# A minibinder for a glycosyl transferase from Enterobacteriaceae

Our target was this glycosyl transferase sequence: MVSNKFVVYTALFGDYDELEPIPSGESNIEYICFTDQNIQDAKGWKIIKIDNCIYSSSMMNRYYKLHPHIELNLYEASLYLDSNIKLLKHPDELFNKYLSNCLFSMPKHFARDCIYSEAKECLVLKKTSFKKVSSQMRKYAQEGMPRHYGLGENNILFRRHNDQKIKKIMDEWWAEMNICTNRDQLSLAYVLWKNKFSFCYIEETAREGKGYFQYTKHKQYLNRPLYIKILSRLEMIFRRVIFLKWRPYEI

We started from this 90-residue minibinder: DDDFYDFDDDDDDDYDDDDYDPYSGLSPEEFRERMKMYLERLIERFSNLSPDEKREFLAEYRNSVGDDHDDDDDDDLNRAILYILRALMR

The site centred on a target helix running from Tyr227 to Leu244. It offered hydrophobic side chains, including Leu231, Leu234, Ile237, Phe238 and Val241, alongside the charged Arg233 and Arg240. The binder's helices lay against it, while its aspartate-rich loops reached toward nearby lysines and arginines. All the structures and binding effects here were computed, not measured, and they may be mistaken.

## The loops and the outer helices

We began with D16S and D72V. The binder's Asp16 had grazed the target's Arg62 and Arg183, and Asp72 had formed a salt bridge with Arg233. This design was predicted to bind about as well as the starting one, which we kept. Ser16 only brushed the target and Val72 made no lasting contact, so that salt bridge appeared dispensable.

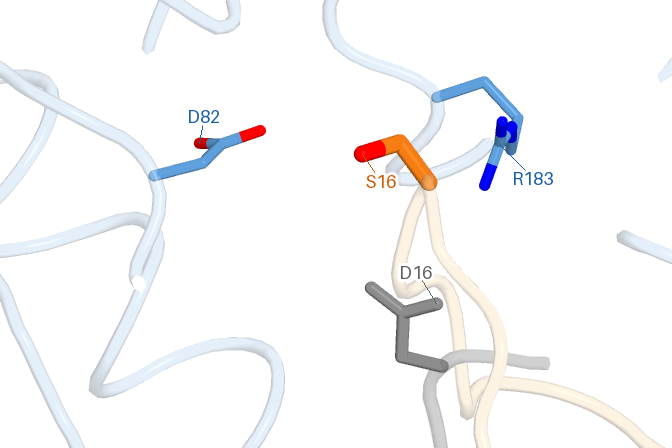
D16S near the target's Asp82 and Arg183, with the old binder overlaid on the new pose, the old side chain gray, the new one orange and target residues blue. These views use one predicted model apiece and draw its polar contacts as dashes; the text goes by what most predictions agree on, which may be fewer bonds.

Next came D19G and D73A. The binder's Asp19 had no regular partner, while Asp73 had paired with the target's Lys217. The mutations seemed to leave predicted affinity intact and were set aside. Gly19 made a backbone hydrogen bond to the target's Gln220, perhaps offsetting the lost pair. The binder's Asp74 also took over Arg233 from Asp72, suggesting that neighbouring aspartates could substitute for each other.

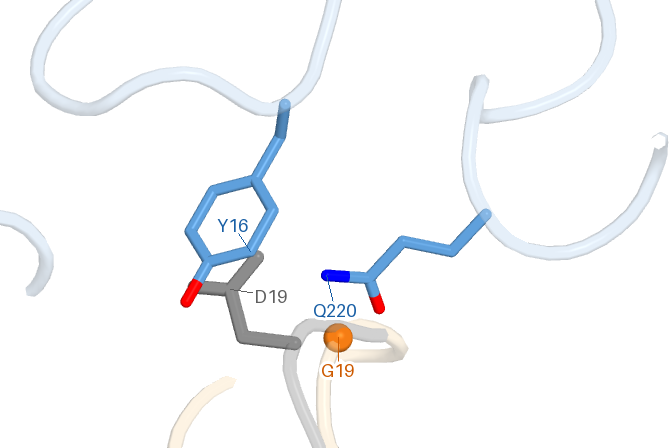
D19G beside the target's Tyr16 and Gln220.

Consider D21S with H69G. The binder's Asp21 had skimmed the target's Arg224 and Ile228, and His69 had rested against Tyr215. Modelled binding stayed about the same, so we kept neither. Both new residues lacked persistent contacts, implying that the originals had contributed little.

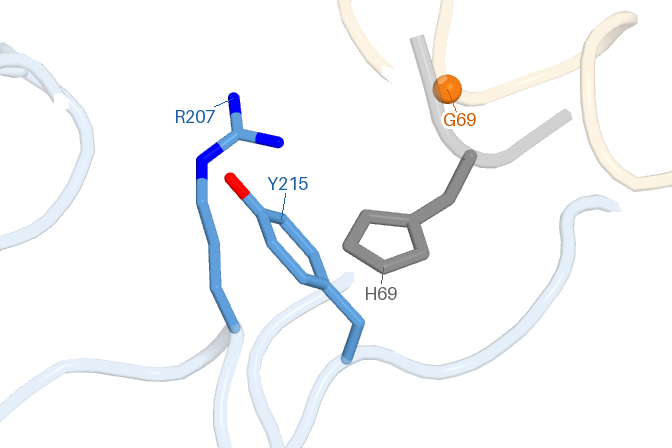
H69G with the target's Arg207 and Tyr215.

D3E and L77I changed binder residues that had only grazed the target's Ile242 and Ile230, respectively. This variant was computed to bind much like the best design so far and did not replace it. Glu3 lost touch, while Ile77 settled against the target's Leu226 and Arg233. That extra packing brought no evident net benefit.

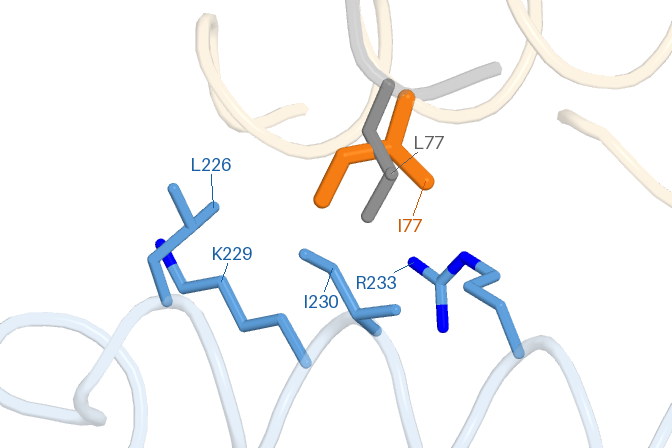
L77I among the target's Leu226, Lys229, Ile230 and Arg233.

Then came D71E and N78V. The binder's Asp71 had leaned on the target's Tyr221, and Asn78 had hydrogen-bonded to Arg233. Predicted affinity seemed unchanged, and we passed over the pair. Neither replacement held a contact, so both old interactions looked expendable.

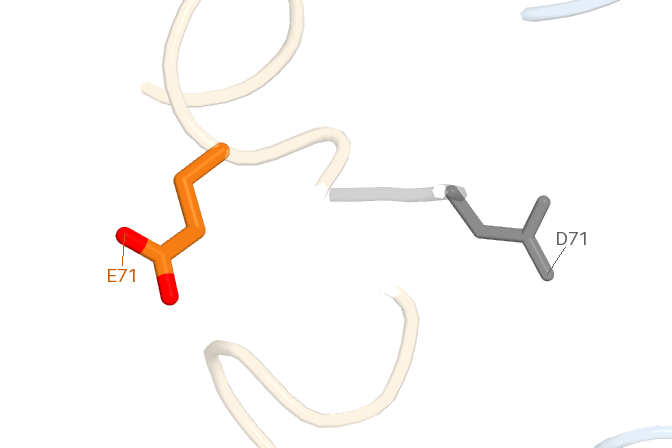
D71E, with the old binder overlaid on the new pose and no target residue near enough to draw.

## The hydrophobic face and its borders

Take F7Q with F57R. The binder's Phe7 had nestled among the target's Phe238, Arg239, Ile242 and Phe243, and Phe57 against Ile237, Arg240, Val241 and Leu244. Predicted binding became far worse, and the design was dropped. It could not be placed reliably on the target, leaving its contacts unknown. Putting polar groups in place of two rings probably removed important hydrophobic packing, though we could not divide the blame.

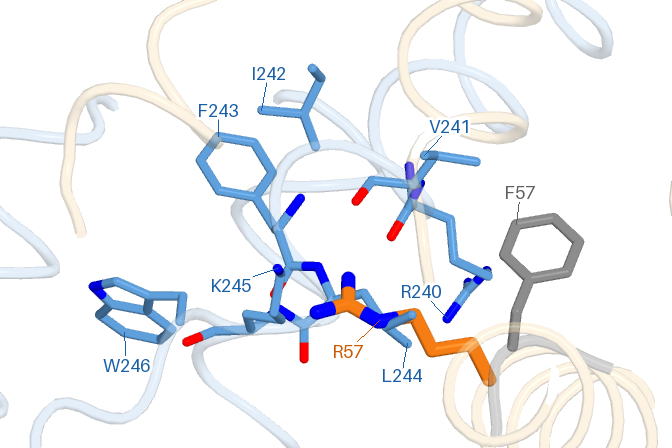
F57R, with the variant overlaid on the earlier pose, beside the target's stretch from Arg240 to Trp246.

We then tried E60Q and N78Y. The binder's Glu60 had formed salt bridges with the target's Lys120 and Arg240, and Asn78 had its hydrogen bond to Arg233. This variant was predicted to be a weaker binder than the best design so far and was discarded. Neutral Gln60 merely brushed its former partners, and Tyr78 found none. Since valine had been tolerated at 78, the missing charge at 60 was the likelier cause, although tyrosine's bulk might have mattered too.

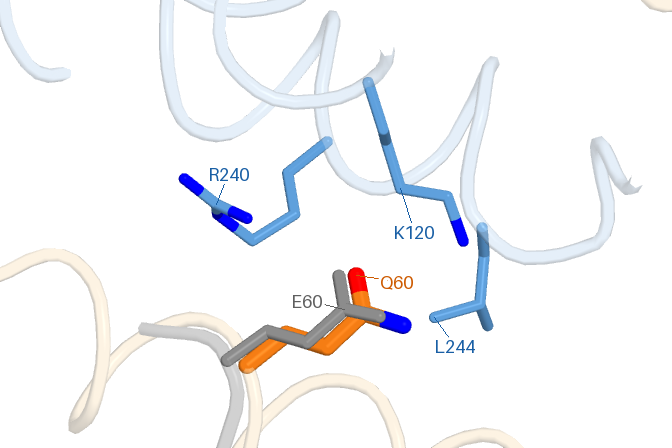
E60Q with the target's Lys120, Arg240 and Leu244.

L42R and D67K each introduced a positive charge. The binder's Leu42 had sat against the target's Ile237. Asp67 had touched Phe110 and paired with Arg112, despite lying near the negative Glu121. The mutations seemed to diminish predicted affinity sharply, and we dropped them. No trustworthy arrangement of the complex emerged. Arginine may have been stranded on a hydrophobic surface, or lysine repelled by Arg112, or both.

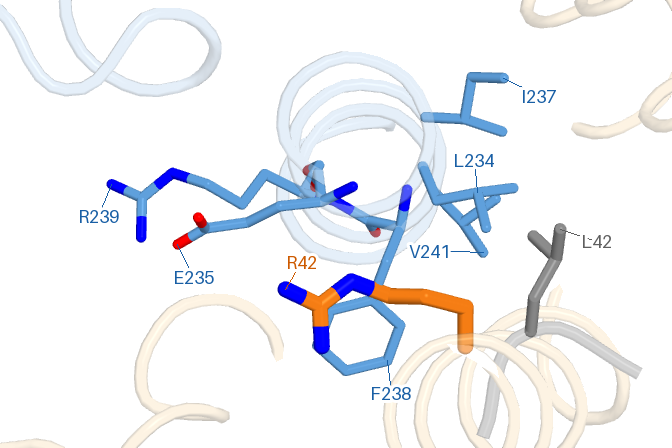
L42R, with the variant overlaid on the earlier pose, among the target's Leu234, Glu235, Ile237, Phe238, Arg239 and Val241.

Now consider Y20E with L42I. The binder's Tyr20 had no consistent partner, and Leu42, again, had touched the target's Ile237. Modelled binding improved, and this became the best design so far. Glu20 stayed unengaged, but Ile42 met Leu234 and Phe238 as well as Ile237. Isoleucine's branching plausibly fitted this hydrophobic patch better, although neither mutation was tested alone.

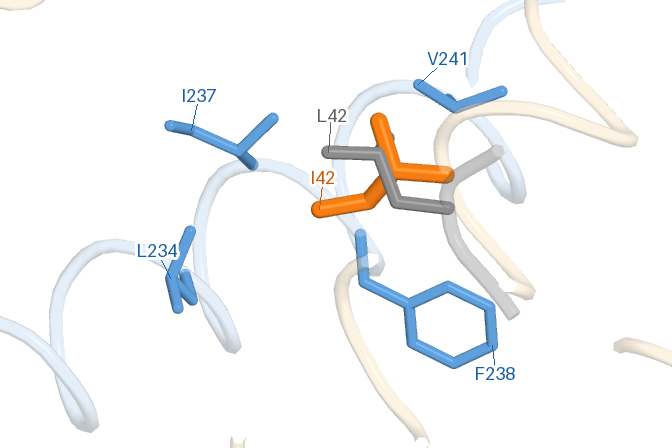
L42I against the target's Leu234, Ile237, Phe238 and Val241.

## The loops and helix 2

On that background we made D68P and H69D. Neither Asp68 nor His69 of the binder held a stable target contact at this stage. The variant was predicted to be a stronger binder than the best design so far, and we carried both mutations forward. Pro68 lay against the target's Tyr215. Asp69 formed a salt bridge with Arg183 and a backbone hydrogen bond to Lys127, though it sat near the like-charged Glu118. The binder's Asp70 and Asp71 also picked up the target's Leu125 and Lys127, respectively. Proline may have stiffened the loop while aspartate anchored it, but their effects were not separated.

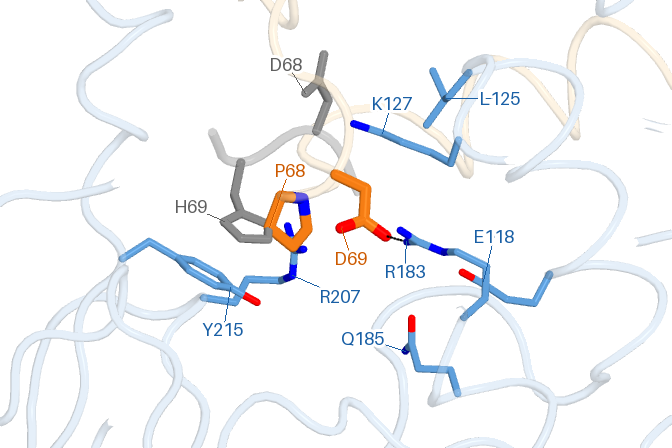
D68P and H69D, with the old binder overlaid on the new pose, near target residues including Glu118, Lys127, Arg183 and Tyr215.

Next were D14G and M35I. The binder's Asp14 had hydrogen-bonded to the target's Thr128, and Met35 had spanned Leu231 and Leu234. Computed affinity seemed to hold level, and we adopted neither. Gly14 only skimmed Lys127, while Ile35 retained Leu234, which may have been hydrophobic contact enough.

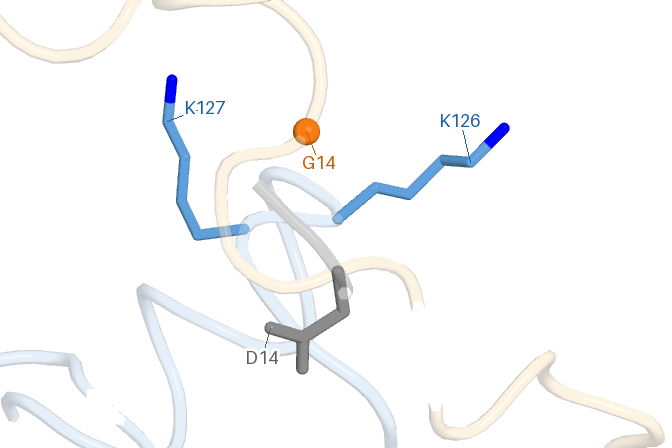
D14G near the target's Lys126 and Lys127, with the old binder overlaid on the new pose.

Consider D8A and D16G. The binder's Asp8 had been unattached, and Asp16 had grazed the target's Ser58. Predicted binding hardly moved, so the best design so far stood. Ala8 brushed the target's Phe130 and Lys131, and Gly16 had no firm contact. As with the earlier serine, position 16 appeared to have little need of its charge.

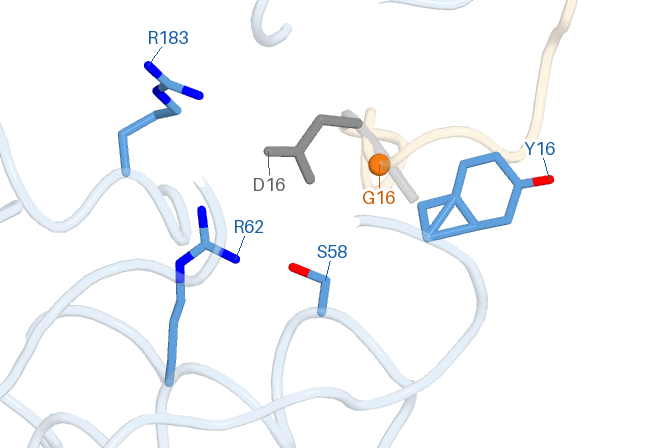
D16G with the target's Tyr16, Ser58, Arg62 and Arg183.

## Helices 3 and 4

We turned to F57W and L77H. The binder's Phe57 had rested on the target's Arg240, Val241 and Leu244, and Leu77 on Lys229 and Ile230. This variant was modelled as a weaker binder than the best design so far and was not kept. Trp57 preserved its contacts and added Ile237, but His77 only grazed Leu226. The binder's Asp72 also lost its hold on the target's Ser232. Lost packing at 77 could explain the decline, though a poor fit of the larger ring at 57 remained possible.

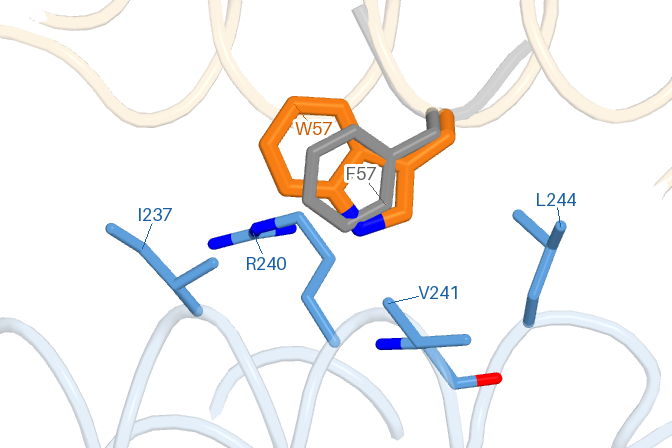
F57W against the target's Ile237, Arg240, Val241 and Leu244.

P22A and E53Y followed. The binder's Pro22 had lightly touched the target's Lys126, while Glu53 had lain along Lys245 and formed a salt bridge with it. The pair seemed to leave predicted affinity intact and was not taken up. Ala22 drew away, and Tyr53 covered Leu244 and Lys245, perhaps trading charge pairing for comparable packing.

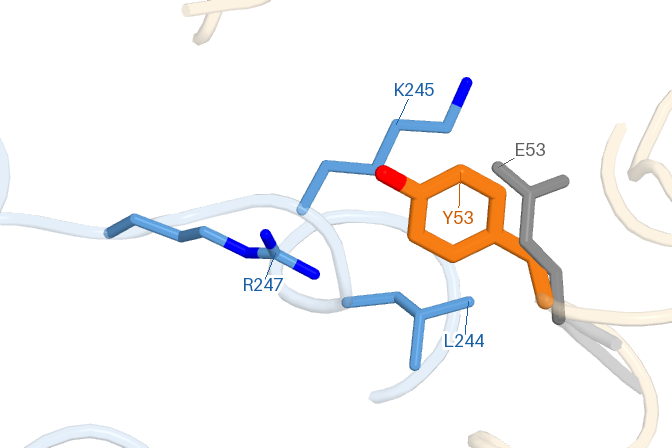
E53Y beside the target's Leu244, Lys245 and Arg247.

## What this target wants

The best design overall carried Y20E, L42I, D68P and H69D: DDDFYDFDDDDDDDYDDDDEDPYSGLSPEEFRERMKMYLERIIERFSNLSPDEKREFLAEYRNSVGDPDDDDDDDDLNRAILYILRALMR

It was predicted to bind far better than the starting design, with a confidently modelled interface.

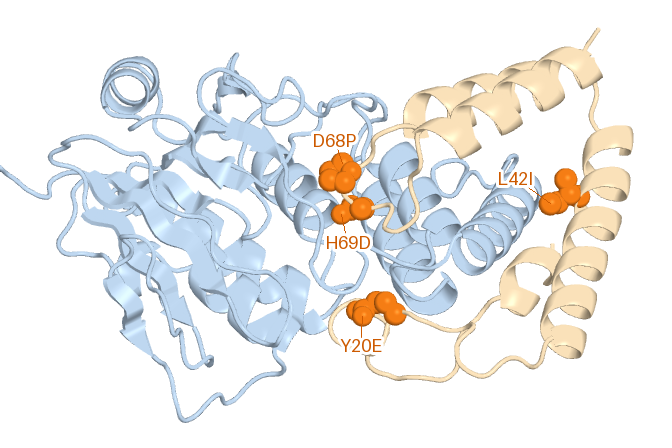
The final complex, with the target pale blue, the binder pale orange and the side chains changed from the start as orange spheres.

The predictions favoured a hydrophobic face along the target's helix. The binder's Tyr23, Phe31, Met35 and Tyr38 gathered around the target's Leu231. Ile42 met Leu234, Ile237 and Phe238, Phe57 covered Val241 and Leu244, and Phe4 and Phe7 covered Ile242 and Phe243. Several of these binder residues were never mutated, so their case rested on contacts alone.

Around that face, the predictions favoured particular acidic residues: the binder's Glu60 for the target's Lys120 and Arg240, Asp67 for Arg112, and Asp69 for Arg183, with Pro68 against Tyr215. Many other loop aspartates looked replaceable.

The changes to avoid, each seen only in paired mutations, were polar or charged residues at binder positions 7, 42 and 57, loss of the acid at 60, a positive charge at 67, and tryptophan at 57 combined with histidine at 77.